Client: My target is the phosphocarrier protein HPr, part of the bacterial sugar phosphotransferase system. Its sequence is MATRNLVINDPVGIHARPAAMFAQAVTASGQTVTIAKEGGNAVPAGSILSIMGLGIKQGDTVVINVEGDNAEAVADNLANILVNAE

The starting antibody Fv is VH: QVQLVESGAEVKKPGSSVKVSCKASGGSFSNSVFSWVRQAPGRGLEWMGRFIPNSDDTNYAQNFPGRVTITADKSTSTVYMELRSLTSDDTAVYYCARFDPYEEKAVWGQGTMVTVSS VL: AIRMTQSPSTLSASVGDRVTITCRASQTVYGLLAWYQQKPGKAPKLLIYDAYKLQSGVPSRFSGSGSGTEFTLTISSLQPDDFATYYCQQYDDDLRWTFGQGTRLEIK

Structure prediction before any mutation:
Amino acid sequence: MATRNLVINDPVGIHARPAAMFAQAVTASGQTVTIAKEGGNAVPAGSILSIMGLGIKQGDTVVINVEGDNAEAVADNLANILVNAE
Amino acid sequence: QVQLVESGAEVKKPGSSVKVSCKASGGSFSNSVFSWVRQAPGRGLEWMGRFIPNSDDTNYAQNFPGRVTITADKSTSTVYMELRSLTSDDTAVYYCARFDPYEEKAVWGQGTMVTVSS
Amino acid sequence: AIRMTQSPSTLSASVGDRVTITCRASQTVYGLLAWYQQKPGKAPKLLIYDAYKLQSGVPSRFSGSGSGTEFTLTISSLQPDDFATYYCQQYDDDLRWTFGQGTRLEIK
């Protein structure tokens, strides 16, 4: 299991297009991935609507958890998707 | 399991307001995304707005300038849509819709018929 | 707002036919597209979300495809229960949904 904590700096938080890229990468990885707002309940990360339902705003910390054989590499890629979307 | 139950049908006069309720049960209210959609008789689906409980974020369709307010009571898991300054063009069935992330399921309420007539 | 245009507006087909319905967006929609089925007097029923993912409980004869600005819903072998109106819907624009105008599927 790999975990990444990431502060969201985008002024609008996580909007639909970064969420779509993230969810598509989760699906392509074949791994079990969840995402949460820090201190909140995790949701399946393969769904754009699930990610948007978290209501992430600028300054929030998100927690990405990946389970599977390639968890560390997948976690790095997913974190980079959110960073690069800012 | 995951269900949405809307308030009953309403008959309104032009110029008045209507407030439709949508009671959610099952799943996670806070992690859901809620939308309101209406459908005039014989017409297509028209999005009115959406609400995200985790951020209290609302967004409204541009076709209802200043006329729509979406609110919620999180303690009763209920979302409300108020439409003001009604005209006969607002006669429609009003649906609430919910996406539950854990079951990855879209659920729609049964619809609330609002009739606006003199 | 992102405009969604469906074609055809009405489609007549026989049981067993393969049918396709096309939805075009006024700008790129990054796979944030859904398909709904609606029967008279009933709420819409989600068939496909995220362009190609089948909602649980939906028969496998339904499929979605496409990217960018053009998307299709396919029914591989039409059944009597498939008589309905079909809508596409985008949710790319910050969950500001827009629907296509609908396609009425009539069974000959």

What is the site like?

Consultant: It spans helical residues around Ala16 and from Ile48 to Gly53, the Asn41 to Ser47 loop, and charged Lys37, Lys57 and Asp60. Target residues have no prefix, while H: and L: mark the antibody's heavy and light chains, each numbered sequentially. Structures and outcomes all come from a prediction model's assessment of the interface, with nothing measured in a lab.

Client: Taking each mutant against the parent sequence, meaning the best so far, what does H:Ser55Asn/H:Phe99Arg/L:Asp50Thr do?

Consultant: The modelled interaction gets much weaker. In the parent sequence, H:Ser55 in CDR-H2 rests on Gly55, H:Phe99 in CDR-H3 on Leu49, and L:Asp50 in CDR-L2 on Ile48. The mutant has no reliable pose to inspect, though a charge beside greasy Leu49 is a plausible problem.

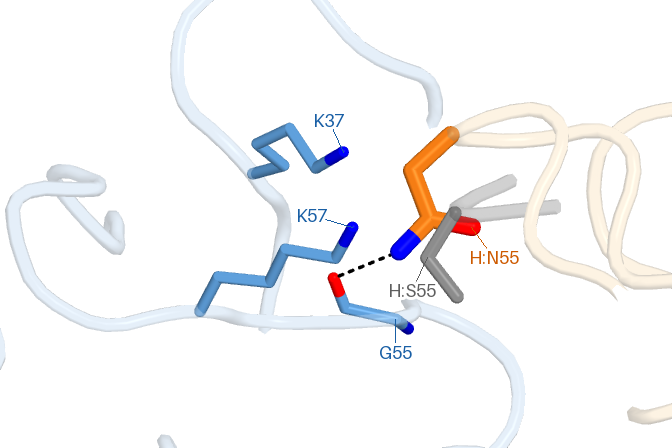
H:Ser55Asn near Lys37, Gly55 and Lys57, with the old side chain gray, the new one orange and target residues blue. Throughout, dashed lines are the polar contacts of just the one model drawn; only those that persist from model to model count as bonds in the text.

Client: And H:Asn54Ser/H:Phe99Ser/L:Asp50Tyr?

Consultant: Again the modelled interaction is far weaker, with no dependable pose. H:Asn54 in CDR-H2 normally hydrogen bonds to the Gly53 backbone and touches Leu54. Serine may be too short for that, and too small to replace the ring against Leu49, but the mutations' effects cannot be separated.

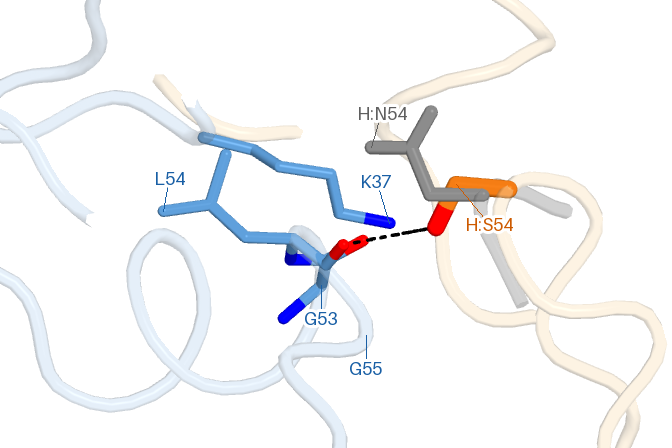
H:Asn54Ser with Lys37, Gly53, Leu54 and Gly55.

Client: What about H:Tyr102Glu/L:Tyr91Phe?

Consultant: The modelled interaction gets much stronger, and this becomes the parent sequence. In CDR-H3, the tyrosine's contact with Val43 and hydrogen bond to the Ala42 backbone give way to a glutamate that only brushes Asn41, Ala42 and Pro44. L:Phe91 in CDR-L3 stays against Leu49, where shedding a hydroxyl may suit the nonpolar surroundings. L:Asp93 also gains a hydrogen bond to the Ala16 backbone. Neither mutation can take the credit alone.

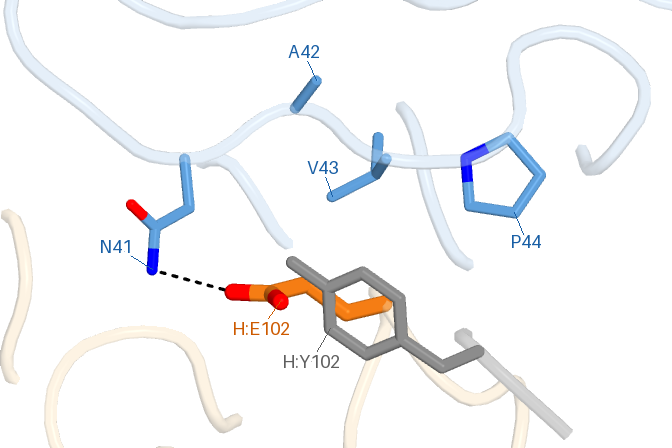
H:Tyr102Glu beside Asn41, Ala42, Val43 and Pro44.

Client: How does H:Ser55Arg fare?

Consultant: It strengthens the modelled interaction and is carried forward. Serine only grazes Gly55 and Lys57, whereas arginine lies along Lys57 and reaches Asp60 for a salt bridge. H:Asp57 also pairs with Lys57. These gains apparently outweigh the like charge of nearby Lys37.

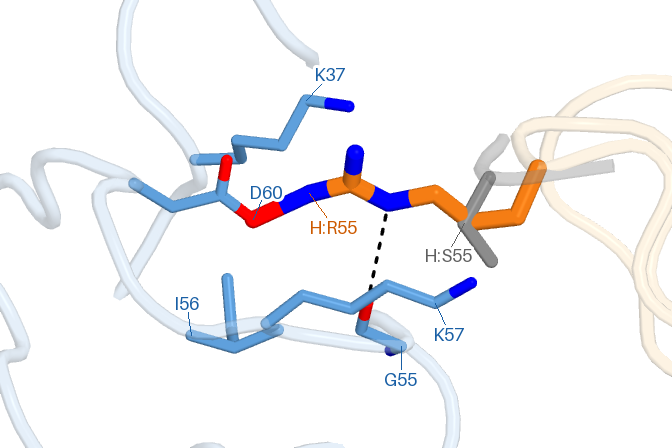
H:Ser55Arg among Lys37, Gly55, Ile56, Lys57 and Asp60.

Client: What happens with H:Lys105Met?

Consultant: The modelled interaction is essentially unchanged, so the parent sequence stays. Neither side chain at this CDR-H3 position has a lasting contact with HPr, which probably explains why losing the charge matters little.

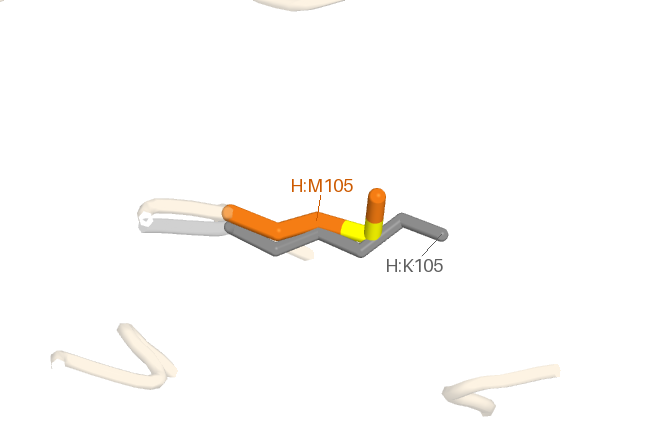
H:Lys105Met, with no target residue near enough to draw.

Client: And the framework mutation L:Tyr49Trp?

Consultant: The modelled interaction weakens. Tyrosine skims Ser47 and Leu49, while tryptophan settles against Ser47. H:Arg55 picks up Gly55, but H:Glu104 loses its hydrogen bond to Ser47, and H:Val33 and H:Pro101 leave Gly53. The larger ring may gain its contact at the heavy chain's expense.

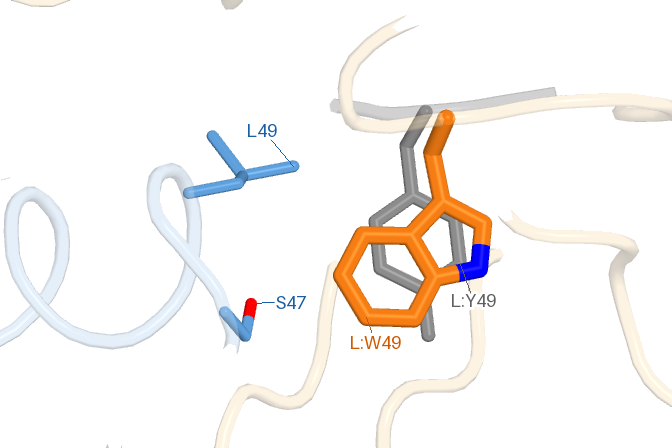
L:Tyr49Trp next to Ser47 and Leu49.

Client: What does L:Tyr30Phe do?

Consultant: It leaves the modelled interaction about the same and is not adopted. Either ring in CDR-L1 lies against Ala16 and Arg17, suggesting that the hydroxyl adds little.

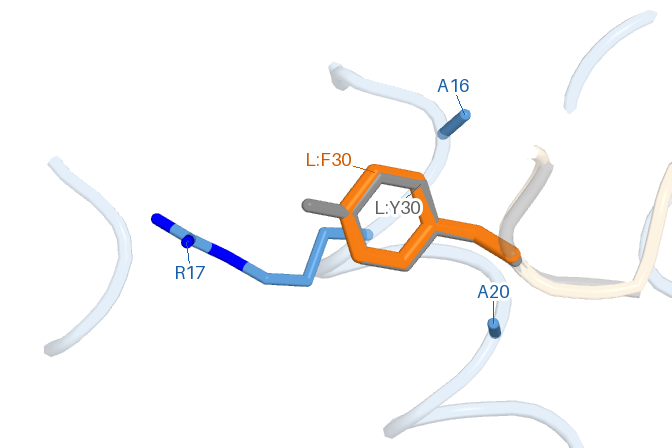
L:Tyr30Phe with Ala16, Arg17 and Ala20.

Client: How about L:Leu32Ile/L:Leu95Glu?

Consultant: This pair gives a weaker modelled interaction. L:Leu32 in CDR-L1 touches Ala16, Ile48, Leu49 and Met52; isoleucine trades the latter two for Arg17 and Ala20. In CDR-L3, glutamate gives up the contact L:Leu95 makes with Met52. The pose shifts, with H:Asn54 gaining backbone hydrogen bonds as H:Arg55 leaves Lys57. Losing hydrophobic cover over Met52 is a likely cost.

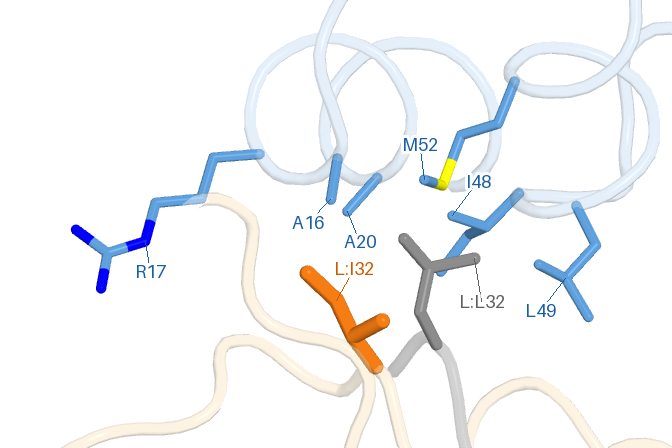
L:Leu32Ile with Ala16, Arg17, Ala20, Ile48, Leu49 and Met52.

Client: And L:Leu95Arg by itself?

Consultant: The modelled interaction gets weaker here too. Arginine finds no stable partner, and new contacts elsewhere with Gly55 and Ala16 do not compensate. Since residues of either charge abandon Met52, this position seems to favor a nonpolar side chain.

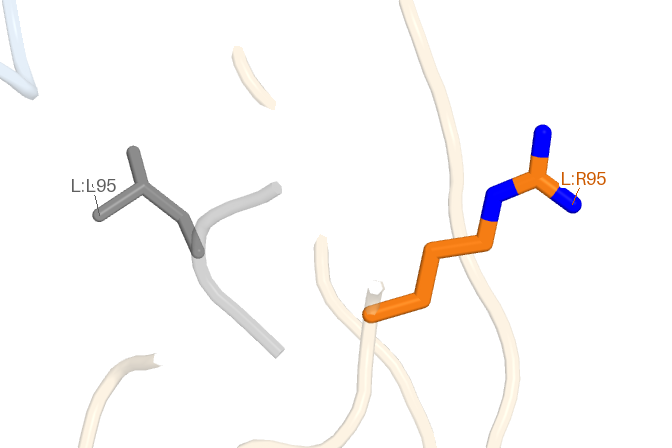
L:Leu95Arg, with the old binder overlaid on the new pose and no target residue close enough to draw.

Client: What comes of H:Glu104Tyr/L:Phe91Tyr?

Consultant: A much weaker modelled interaction. H:Glu104 in CDR-H3 rests on Pro44 and hydrogen bonds to Ser47, and tyrosine keeps neither contact. The restored L:Tyr91 still meets Leu49. The H:Asp57 salt bridge to Lys57 and an L:Asp93 hydrogen bond to His15 also disappear. Either the lost glutamate or the returning hydroxyl could be responsible.

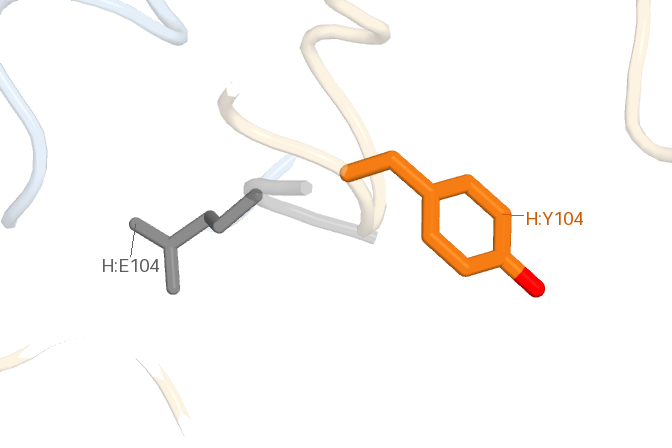
H:Glu104Tyr, with the old binder superimposed on the new pose and no target residue within drawing range.

Client: What about H:Arg55Val/L:Asp93Gly?

Consultant: The modelled interaction weakens sharply. Valine is short and uncharged, and loses the contacts with Lys57 and Asp60. Glycine in CDR-L3 lacks the carboxylate with which L:Asp93 can accept hydrogen bonds from His15 and the Ala16 backbone. L:Lys53 also releases Gly46, so polar anchors go on both chains.

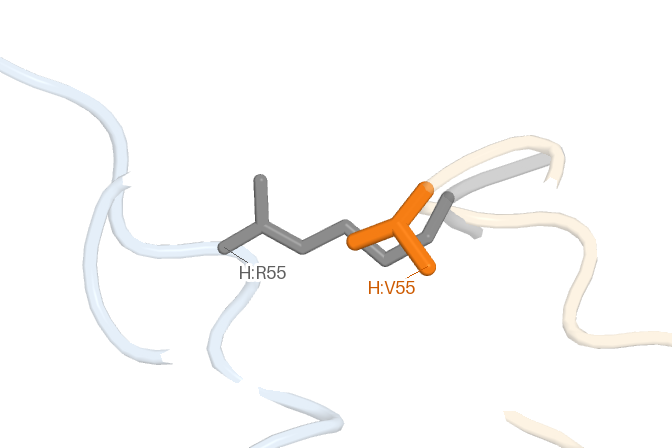
H:Arg55Val, with the old binder laid over the new pose and no target residue close enough to show.

Client: And L:Tyr52Ile/L:Lys53Arg/L:Asp93Gln?

Consultant: Together they make the modelled interaction weaker. In CDR-L2, isoleucine drops a faint contact with Thr27, and arginine only skims Gly46 and Ser47, losing the lysine's hydrogen bond to the Gly46 backbone. Glutamine bonds to the Ile14 and Ala16 backbones and touches His15 without hydrogen bonding to it. Even similar side chains may miss the geometry these bonds need.

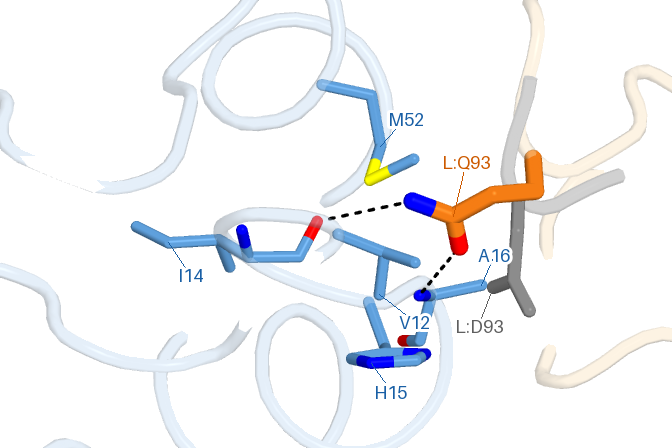
L:Asp93Gln near Val12, Ile14, His15, Ala16 and Met52.

Client: What is the result of H:Ala106Met/L:Val29Thr/L:Asp92Asn?

Consultant: The modelled interaction gets stronger, making this the new parent sequence. The mutated residues' own contacts do not explain it: H:106 in CDR-H3 and L:29 in CDR-L1 make none consistently, and L:92 in CDR-L3 just grazes Met52 before and after. The effect may be indirect. L:Asp94 gains a salt bridge with Lys57 and L:Tyr49 settles on Leu49, although H:Arg50 nears the like-charged Lys57 and the hydrogen bonds from H:Glu104 to Ser47 and L:Asp93 to His15 are lost.

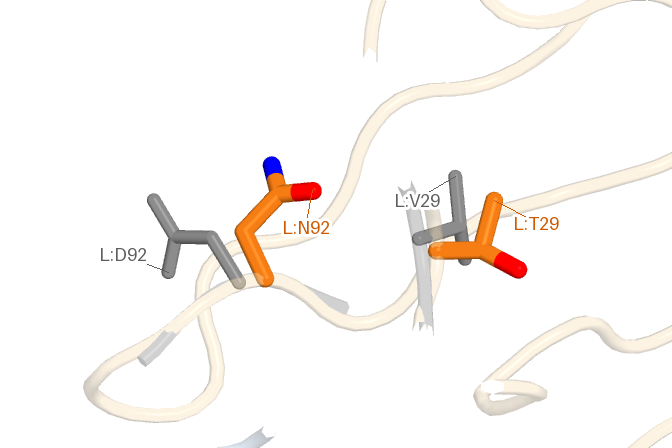
L:Asp92Asn and L:Val29Thr, with no target residue near enough to draw.

Client: How does H:Asp57Leu/L:Asp50Leu do?

Consultant: The modelled interaction becomes far weaker. Leucine at H:57 in CDR-H2 touches Gly55 and Lys57 but cannot form the salt bridge. L:Asp50 by now hydrogen bonds to Ser47 and the backbones of Ile48 and Leu49, whereas leucine scarcely reaches Ser47 and Leu49. Backbone amides at a helix's start welcome a carboxylate, which may be why a greasy replacement fits poorly despite the hydrophobic neighbors.

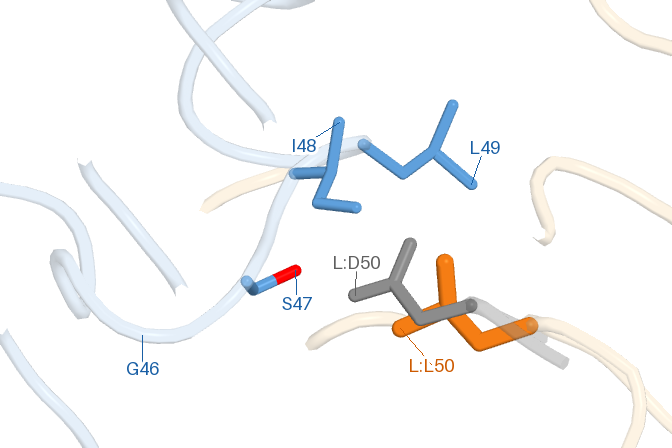
L:Asp50Leu beside Gly46, Ser47, Ile48 and Leu49.

Client: And L:Asp50Tyr/L:Asp93Tyr?

Consultant: They weaken the modelled interaction greatly. L:Tyr50 keeps a hydrogen bond to the Ile48 backbone but loses those to Ser47 and Leu49. L:Tyr93 leans on Ala16 and Arg17 instead of bonding to the Ala16 backbone. The pose shifts, perhaps to accommodate rings where compact acids sat.

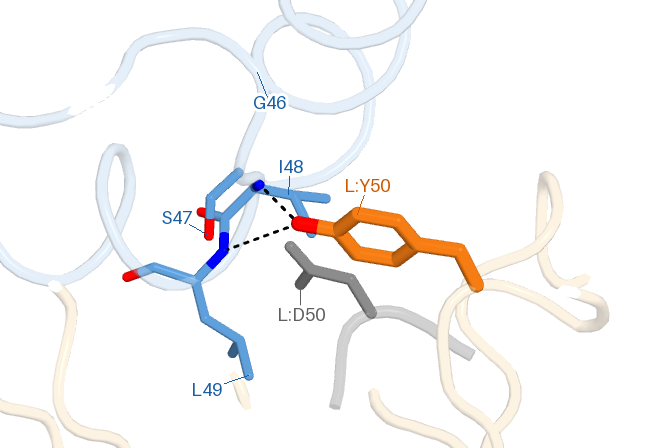
L:Asp50Tyr with Gly46, Ser47, Ile48 and Leu49.

Client: What about H:Phe99Glu/L:Asp93Trp?

Consultant: The modelled interaction is much weaker, and no trustworthy pose emerges. Presumably a charge is a poor partner for Leu49, and tryptophan a poor substitute for the aspartate bonded to the Ala16 backbone, but neither idea can be checked against new contacts.

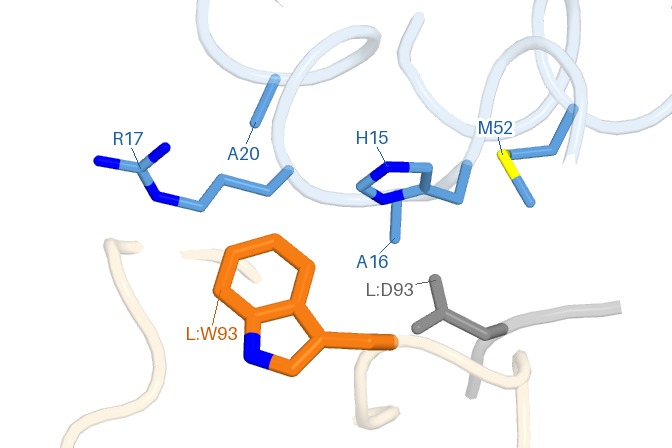
L:Asp93Trp near His15, Ala16, Arg17, Ala20 and Met52.

Client: And H:Arg55Ser/H:Glu104Tyr/L:Tyr52Trp?

Consultant: The modelled interaction again gets much weaker. Serine loses the Asp60 salt bridge and only brushes Lys37, Gly55 and Lys57. H:Tyr104 does touch Pro44 and Ser47, while L:Trp52 loses the slight contact with Thr27. Undoing the arginine probably contributes, given its benefit alone, but L:Tyr49 also leaves Leu49 and H:Pro101 leaves Gly53.

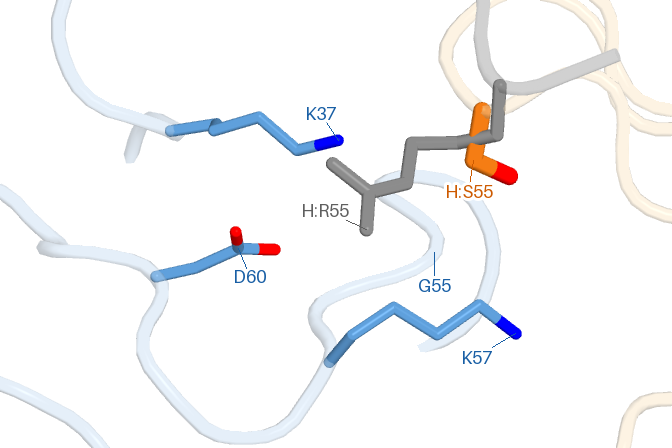
H:Arg55Ser with Lys37, Gly55, Lys57 and Asp60.

Client: Which design comes out best overall?

Consultant: The one carrying H:Ser55Arg/H:Tyr102Glu/H:Ala106Met/L:Val29Thr/L:Tyr91Phe/L:Asp92Asn. Its modelled interaction is much stronger than the starting design's, and its interface is confidently predicted. The sequence is VH: QVQLVESGAEVKKPGSSVKVSCKASGGSFSNSVFSWVRQAPGRGLEWMGRFIPNRDDTNYAQNFPGRVTITADKSTSTVYMELRSLTSDDTAVYYCARFDPEEEKMVWGQGTMVTVSS VL: AIRMTQSPSTLSASVGDRVTITCRASQTTYGLLAWYQQKPGKAPKLLIYDAYKLQSGVPSRFSGSGSGTEFTLTISSLQPDDFATYYCQQFNDDLRWTFGQGTRLEIK

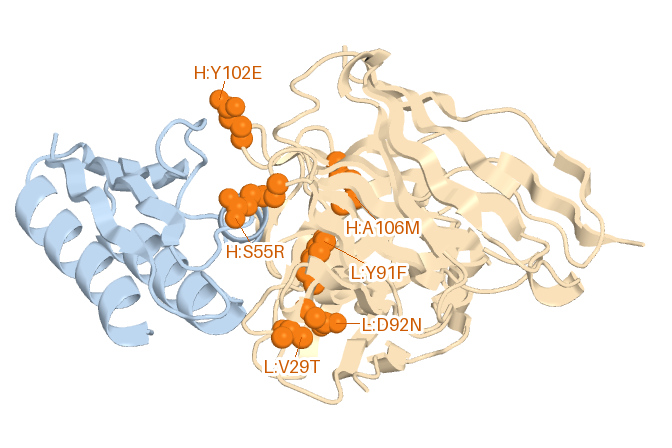
The whole final complex, with HPr pale blue, the antibody pale orange and side chains that differ from the start as orange spheres.

Client: So what does HPr want from a binder?

Consultant: The predictions favor a nonpolar center over Ile48, Leu49 and Met52, supplied by H:Phe99, L:Phe91, L:Leu32 and L:Leu95, with H:Pro101 against Val43, Ser50 and Gly53. Either tyrosine or phenylalanine serves at L:30, beside Ala16 and Arg17.

Around that center they favor well-placed polar groups: L:Asp50 for Ser47 and the adjoining backbone, L:Asp93 for the Ala16 backbone, and L:Lys53 for Gly46. H:Arg55 reaches Asp60, H:Asp57 and L:Asp94 pair with Lys57, and H:Glu102 and H:Glu104 meet Asn41 and Pro44.

They disfavor charged or small polar residues at H:99, charge at L:95, tryptophan at L:49, a short side chain at H:55, and replacing the aspartates at L:50 and L:93. Single mutations support the preferences for H:Arg55, L:Leu95 and L:Tyr49; the others rest on combined mutants and modelled contacts, so they are less certain.